Changing a minibinder against a putative pre-16S rRNA nuclease

The target is a putative pre-16S rRNA nuclease from Gammaproteobacteria.

Target sequence: MVWRGRPLVTEQPATLLAFDYGEASIGVAVGQTLTCTANPLGCVRVKQHRPQWHLIDQFISTWQPDALVVGVPVHMDGSEQPMTHAARRFMKKLEQRFSLPVHASDERLSTREAQSRLEELNRPHDSDDPIAAQIILEGWLANQGSTP

Starting binder sequence: HRHLSEEERRRERRERRMEELKAKLKALTEAFAEAMRKTLGNESEEVKETAKELLAAIKQVDKEWEEAAAQ

Backbone model:
């Protein structure tokens, strides 16, 4: 299996979906390692702590990603917060449902940056959730070019 | 040296093909993502057609990448 040779994702072409997990909604974005670019896709509503999984299924079947990325919020000092645990539980459910690798990415300040991008595009009333997911994936792709 | 020049030319052609594929992949991904946002989960014939083109481009990129790595 090629993955056992453990190439870095940025060295081998891959399609990724990224998720900005939230209590009310989940932002979704798609990216390509070869181009190091990400694009916003949409949102998945969360009701009573349950994502609408049929919509997530649709994103997965449409894009056939090689791996998934989830934004994991931590405090600036690296300590965990309640949403950290919720995001990690979501990661586990993704892995169990789709049998795909799931990676964590730093999610700090992505909402604020997403709103700024919508203002720059003259779209201030659009949802910022897919833009936040885009920013998460962009950050993850950039880190793959820099060894931690 | 003509031997080195020919090898350099082959490498340059391969690099240009890969750059063209990257540009195509970027454009198709952007177009398909935009189409999905506008349809909000409804798959039209246009969305399905763009998805087929994108998947074909991804397969071609994978093929070119594997061939280059084998060199």
């Amino acid at each position: 299996m090629v993955w056992r040779g453990r190439p870095l994702v940025t060295e081998q072409p891959a399609t990724l979906l990224a998720f900005d997990y939230g209590e009310a909604s989940i932002g979704v974005a798609v990216g390509q390692t070869l181009t190091c670019t990400a694009n916003p896709l949409g949102c998945v509503r969360v009701k009573q702590h349950r994502p609408q999984w049929h919509l997530i299924d649709q994103f997965i079947s449409t894009w056939q990603p090689d791996a998934l990325v989830v934004g994991v919020p931590v405090h600036m000092d690296g300590s965990e917060q309640p949403m950290t645990h919720a995001a990690r539980r979501f990661m586990k459910k993704l892995e169990q449902r789709f049998s795909l690798p799931v990676h964590a990415s730093d999610e700090r300040l992505s909402t604020r940056e997403a709103q700024s991008r919508l203002e720059e595009l003259n779209r201030p009333h659009d949802s910022d959730d897919p833009i936040a997911a885009q920013i998460i994936l962009e950050g993850w792709l950039a880190n793959q070019g820099s060894t931690p | 040296h003509r031997h080195l020049s020919e090898e350099e030319r082959r490498r340059e052609r391969r690099e240009r093909r890969m750059e063209e594929l990257k540009a195509k992949l970027k454009a198709l991904t952007e177009a398909f993502a935009e189409a999905m946002r506008k349809t909000l989960g409804n798959e039209s014939e246009e969305v399905k057609e763009t998805a087929k083109e994108l998947l074909a481009a991804i397969k071609q990129v994978d093929k070119e990448w594997e061939e280059a790595a084998a060199q």

All structures and effects on binding here are computed, and none has been tested by experiment.

Q: In the starting binder, K22 rests on target L34, F32 on target T62 and W63, and V61 on target P13 and L34. Which direction does predicted binding move with K22E, F32V and V61E?

A: Sharply downward. The binder cannot be placed reliably, so the start remains the working design. Two acids beside nonpolar target L34 are a plausible cause, though the smaller valine may share the blame.

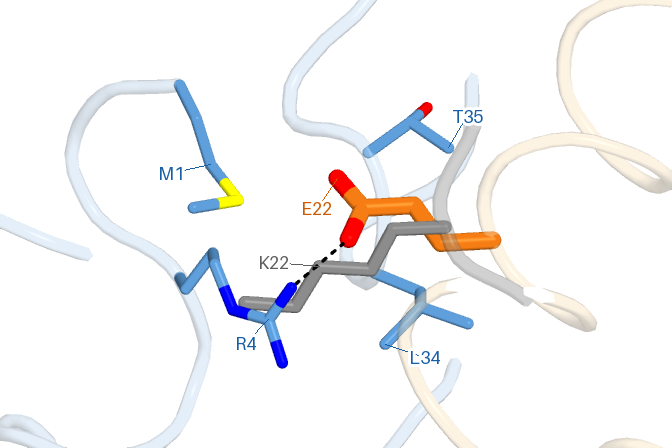
Binder change K22E near target L34 and T35, with the old side chain gray, the new one orange and target residues blue. These views use one predicted model apiece and draw its polar contacts as dashes; the text follows the consensus of the predictions, so the two can differ.

Q: Binder K22 touches target L34, K26 target T37, and F32 target T62 and W63. Are K22R, K26Q and F32W bad news for binding?

A: Yes, they are predicted to be bad news. Binder R22 hydrogen-bonds to the backbone of target L34, but Q26 only grazes the surface. Binder W32 meets target V30, L41 and W63, the binder shifts, and its T29 loses a hydrogen bond to target Q32. Tryptophan may be too bulky here.

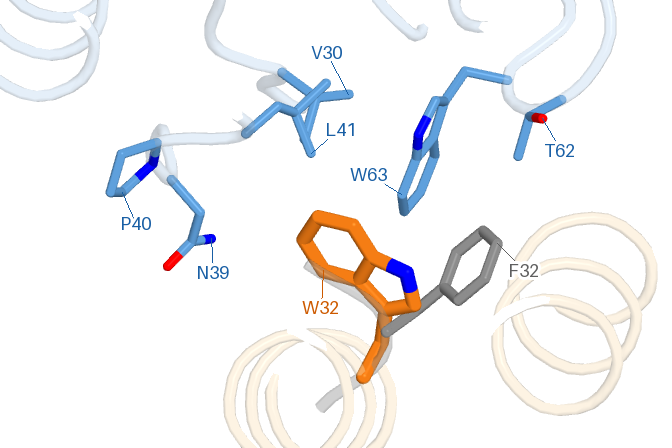
Binder change F32W with target V30, L41, T62 and W63.

Q: Binder T29, A33 and L54 all touch target W63, and the threonine also hydrogen-bonds to target Q32. Would you expect T29Y, A33W and L54M to destabilise the complex?

A: Yes, it is likely destabilised severely. No dependable bound arrangement emerges. Two large rings one helical turn apart probably overfill a space that held small side chains.

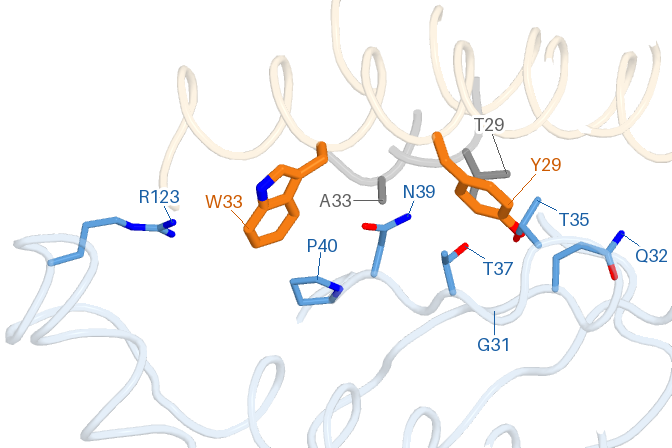
Binder changes T29Y and A33W with target Q32, T37 and N39.

Q: Binder T29 bonds to target Q32 and touches target W63, while F32 covers target T62 and W63. Would T29L and F32V leave it binding any differently from the working design?

A: Yes, far more weakly in the prediction, with no trustworthy placement. Leucine cannot supply threonine's hydrogen bond and valine has less reach than phenylalanine, but their effects cannot be separated.

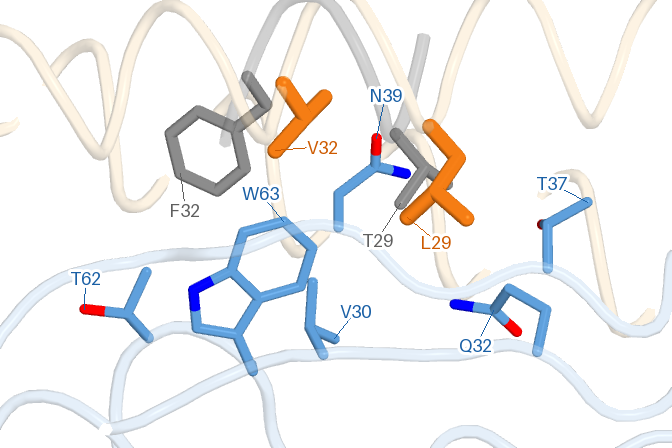
Binder changes T29L and F32V with target Q32, T62 and W63.

Q: Binder L25 lies against target Q32 and L34, E30 brushes target N39, and loop residue E43 has no lasting contact. What happens when the binder carries L25F, E30K and E43R?

A: Predicted binding deteriorates greatly, and the binder's position becomes uncertain. The ring may fit poorly where leucine sat, or the two charge reversals may be unfavorable.

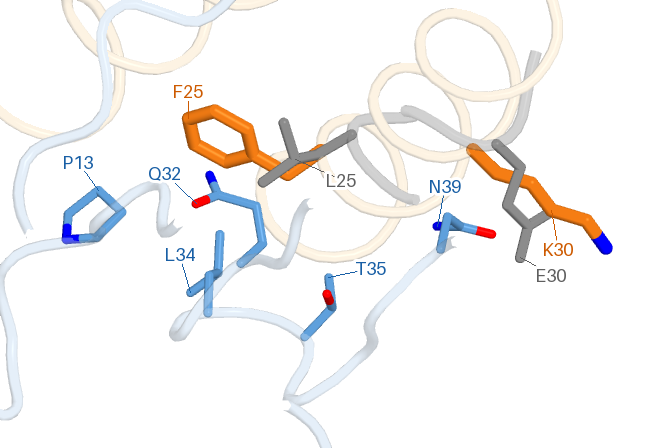
Binder changes L25F and E30K with target Q32, L34 and N39.

Q: Neither E19 in the binder's first helix nor A51 in its second touches the target consistently. Is binding preserved, improved or reduced following E19A and A51R?

A: Greatly improved, by prediction, and both changes enter the working design. Binder R51 lies on target T62 and hydrogen-bonds to the backbone of target S61 and T62. Binder K26 and E30 also settle against target T35 and N39, respectively. Arginine's long reach and hydrogen-bond donors make it the likelier contributor, although alanine at binder position 19 could steady the helix without touching the target.

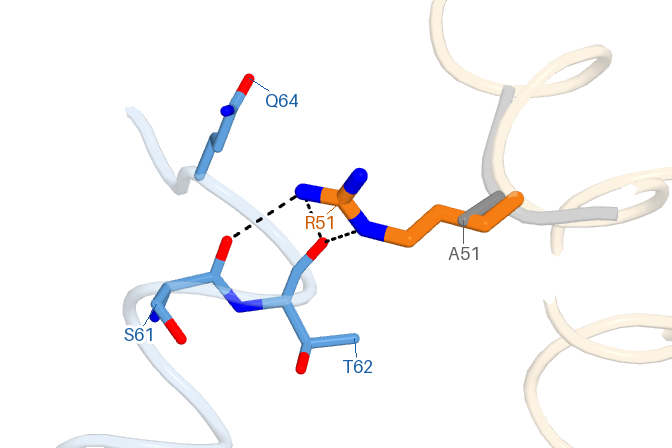
Binder change A51R with target S61, T62 and Q64.

Q: Binder T29 bonds to target Q32 and touches target W63, E30 rests on target N39, and A68 has no regular partner. Which direction does predicted binding move with T29I, E30S and A68F?

A: Nowhere; it stays about flat, and the changes are dropped. Binder I29 keeps both neighbors without the hydrogen bond, while S30 and F68 offer little contact. That bond appears dispensable here, perhaps because isoleucine retains threonine's branched shape, or because binder D62 gains a bond to target Q12.

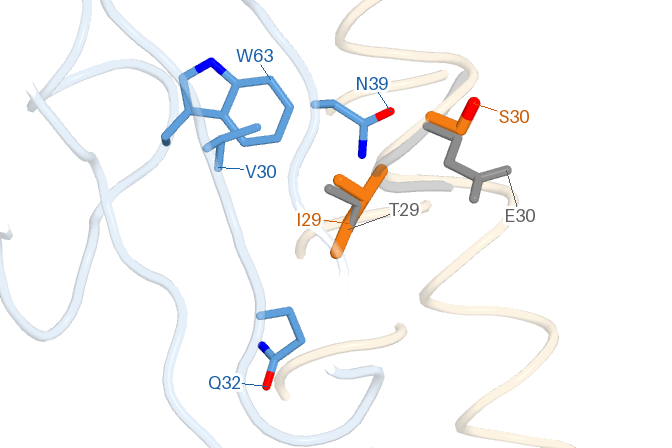
Binder changes T29I and E30S with target Q32, N39 and W63.

Q: Binder R51 bonds to the backbone of target S61 and T62, W65 covers target E11, Q12 and P13, and A68 sits free. Are R51D, W65K and A68Y bad news for binding?

A: Yes, very bad news in the prediction. Binder D51 still touches target T62 but loses both hydrogen bonds, K65 keeps only target Q12 and P13, and Y68 finds no partner. Aspartate cannot donate to backbone carbonyls and lysine lacks tryptophan's broad face, so both may hurt.

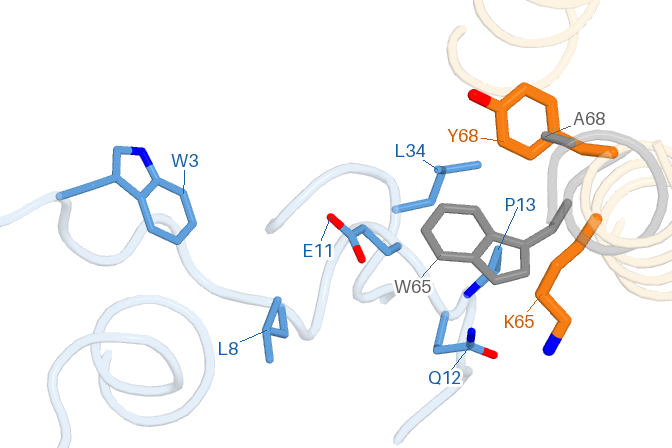
Binder changes W65K and A68Y with target E11, Q12 and P13.

Q: Binder K22 touches target L34 and T35, F32 touches target T62 and W63, and K48 has no stable contact. Would you expect K22R, F32L and K48L to destabilise the complex?

A: No, it is likely stabilised, and all three join the working design. Binder R22 adds a hydrogen bond to the backbone of target L34, L32 stays on target W63, and L48 remains unengaged. The bond may help, but it also formed in the unfavorable trial containing F32W, so the accompanying changes evidently matter.

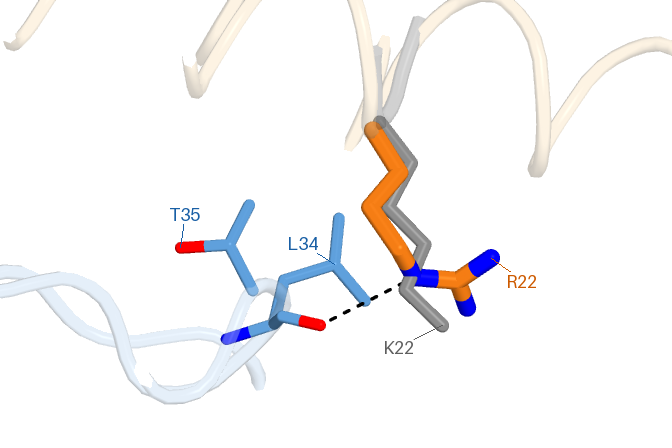
Binder change K22R with target L34 and T35.

Q: Binder L25 sits against target Q32 and L34, while E7 and Q71 make no sustained contact. Would E7L, L25F and Q71F leave it binding any differently?

A: Yes, it is expected to bind much more weakly. Binder F25 keeps the same neighbors, but the binder moves, losing hydrogen bonds from its T29 to target Q32 and from its R51 to target S61. The larger ring may wedge the first helix out of place.

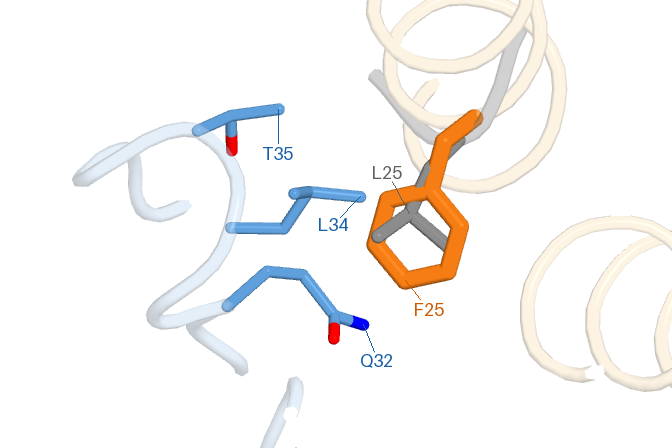
Binder change L25F with target Q32, L34 and T35.

Q: Binder L25 contacts target Q32 and L34, and A33 contacts target W63. What happens when the binder carries L25S and A33V?

A: Predicted binding stays level, and neither is kept. The binder repositions, with its S25 only skimming the target and its V33 reaching target N39, L41 and W63. Valine's added nonpolar surface may offset what serine gives up.

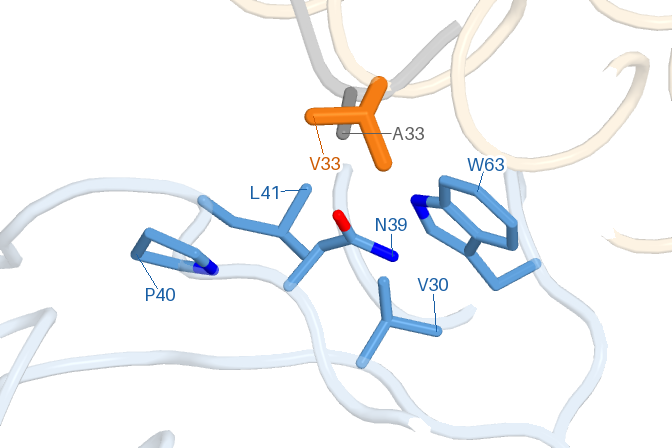
Binder change A33V with target N39, L41 and W63.

Q: Binder L32 rests on target W63, and loop residue N42 grazes target Q58. Is binding preserved, improved or reduced following L32Y and N42I?

A: Reduced, as modelled. Binder Y32 spreads over target N39, L41 and W63, while I42 has no lasting contact. The binder shifts and its T29 parts from target Q32. This echoes F32W and suggests limited room at binder position 32.

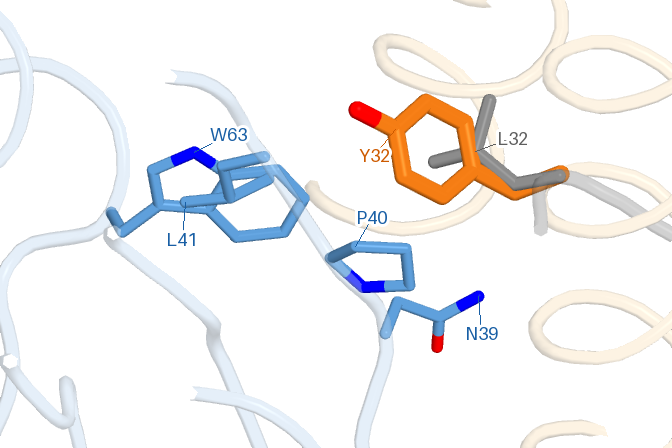
Binder change L32Y with target N39, L41 and W63, with the old binder superimposed on the new pose.

Q: Binder E7 in the first helix and E43 in the loop both lack a regular target partner. Which direction does predicted binding move with E7D and E43D?

A: Nowhere in particular, so the working design stands. Neither aspartate engages the target. Shortening these side chains while keeping their charge probably leaves the interface undisturbed.

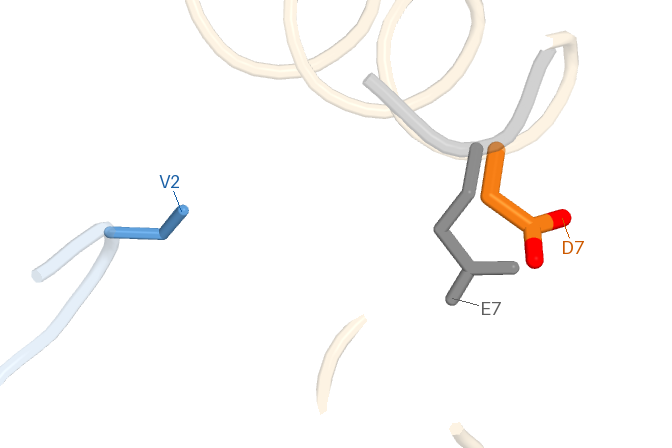
Binder change E7D with target V2.

Q: Binder D62 lightly brushes target P13, while A35 and E66 have no consistent contact. Are A35F, D62H and E66R bad news for binding?

A: No, they are predicted to be good news, and all three enter the working design. Binder H62 lies against target P13 and A14 and hydrogen-bonds to target Q32, R66 also meets target P13, and F35 stays unengaged. The binder shifts, and its R51 loses both bonds to the target backbone. Replacing two acids with side chains better able to cover proline and alanine plausibly outweighs that loss, though no change is tested alone.

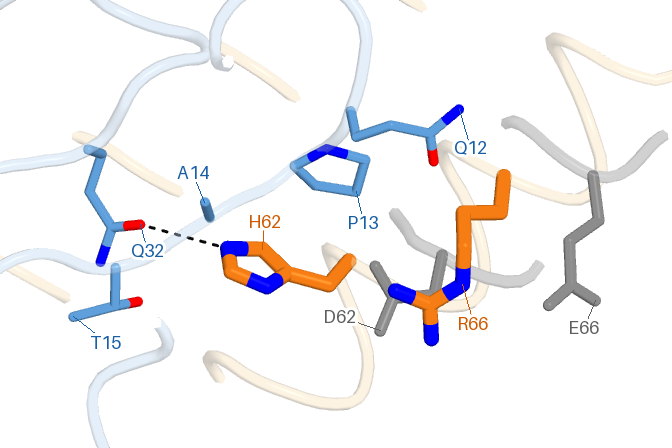
Binder changes D62H and E66R with target P13, A14 and Q32.

Q: Binder T29 bonds to target Q32 and touches target W63, L32 meets target T62 and W63, and loop residue L40 rests on target F59. Would you expect T29D, L32T and L40D to destabilise the complex?

A: Yes, it is likely destabilised. Binder D29 bonds to target Q32 and N39 but leaves target W63, T32 keeps only target W63, and D40 loses contact. The extra hydrogen bond apparently cannot repay the loss of nonpolar cover on these aromatic residues.

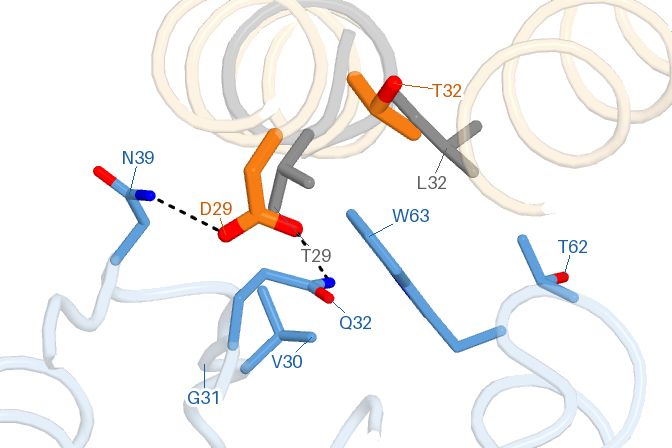
Binder changes T29D and L32T with target Q32, N39 and W63.

Q: Binder R22 bonds to the backbone of target L34, and M36 touches target Q58, F59 and T62. Binder R37 bonds to the backbone of target P40 and rests on target L41. Would R22M, M36L and R37V alter binding?

A: No, predicted binding is essentially no different, and the working design stays. Binder M22 covers target L34 and T35, L36 meets target F59, T62 and W63, and V37 retains target L41. Both hydrogen bonds disappear, suggesting that nonpolar packing can stand in for them.

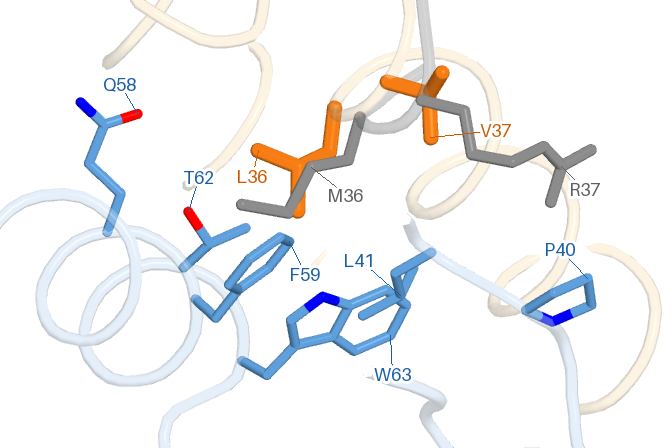
Binder changes M36L and R37V with target L41, F59, T62 and W63.

Q: Binder A33 nestles against target N39 and W63, and E43 now hydrogen-bonds to target Q58. What happens when the binder carries A33K and E43Y?

A: Modelled binding deteriorates sharply. Binder K33 meets target N39, L41 and W63, while Y43 touches target Q58 without bonding. Binder R37 and L40 lose their contacts, although K59 gains a salt bridge to target D66. A long, charged side chain in a largely nonpolar spot may displace its neighbors, and the lost loop bond could add to the cost.

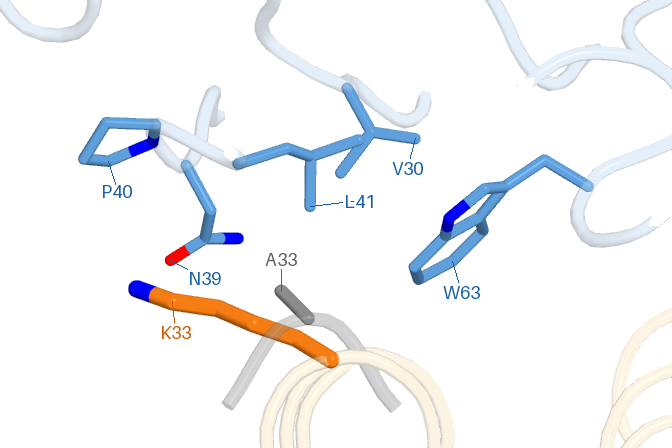
Binder change A33K with target N39, L41 and W63.

Q: Binder L32 touches target T62 and W63, L40 touches target F59, and A57 has no regular contact. Is binding preserved, improved or reduced following L32F, L40Q and A57P?

A: Preserved, by prediction, and none is adopted. Binder F32 keeps both partners, Q40 just skims target G42 and C43, and P57 remains unengaged. Phenylalanine and leucine seem interchangeable here. Proline usually strains a helix, and the contacts do not explain why it is tolerated.

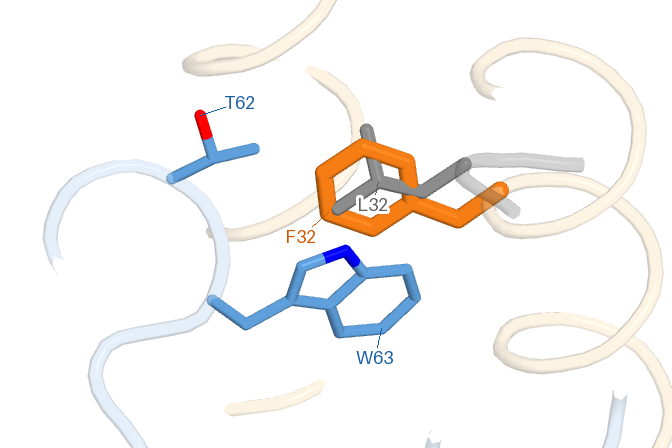
Binder change L32F with target T62 and W63.

Q: Binder L32 lies on target T62 and W63, R37 bonds to target P40 and touches target L41, and the backbone of binder G41 bonds to target Q58. Which direction does predicted binding move with L32Y, R37M and G41Y?

A: Steeply downward. Binder Y32 adds a bond to the backbone of target T62, M37 merely rests on target P40 and L41, and Y41 grazes target L55. Binder positions 41 and 43 both lose their bonds to target Q58. Since an earlier trial tolerates losing binder R37, a loop distorted without its flexible glycine, or a poorly fitting binder Y32, seems the likelier cause.

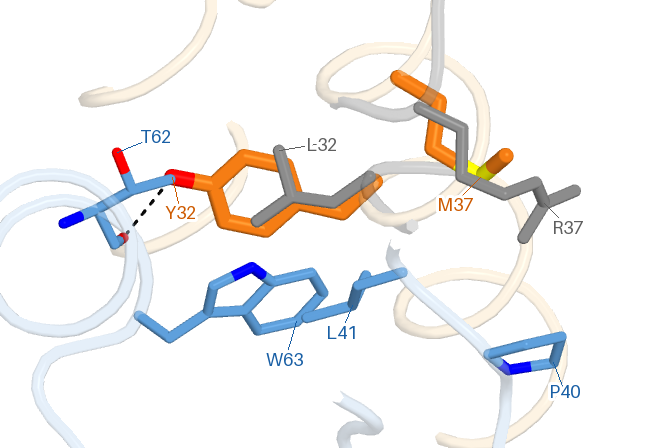
Binder changes L32Y and R37M with target P40, L41, T62 and W63.

The best design overall carries E19A, K22R, F32L, A35F, K48L, A51R, D62H and E66R. It is predicted to bind far better than the start, with a confidently modelled interface.

Final sequence: HRHLSEEERRRERRERRMAELRAKLKALTEALAEFMRKTLGNESEEVLETRKELLAAIKQVHKEWREAAAQ

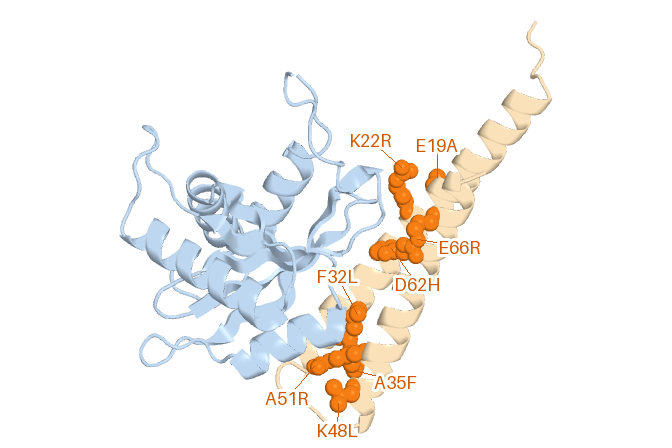
The whole final complex, with the target pale blue, the binder pale orange and side chains that differ from the start as orange spheres.

The predictions favor a first helix that covers target F59, T62 and W63 with modestly sized, mostly nonpolar side chains. On the binder, that means threonine or isoleucine at 29, leucine or phenylalanine at 32, alanine or valine at 33, and methionine or leucine at 36. On either side, they favor arginine or methionine at 22 and leucine at 25 against target L34, and arginine or valine at 37 against target L41.

In the binder's second helix, the predictions favor arginine at 51 beside target T62, and histidine at 62, tryptophan at 65 and arginine at 66 around target P13. In its loop, they favor glycine at 41 and glutamate at 43, both hydrogen-bonded to target Q58.

Designs are predicted to fare worse with bulky residues at binder positions 25, 33 or 41, with tyrosine, leucine or aspartate at 29, with tryptophan, tyrosine, valine or threonine at 32, or with acids at 22, 40, 51 or 61. Each of these appears only alongside other changes, so they are warnings drawn from combinations.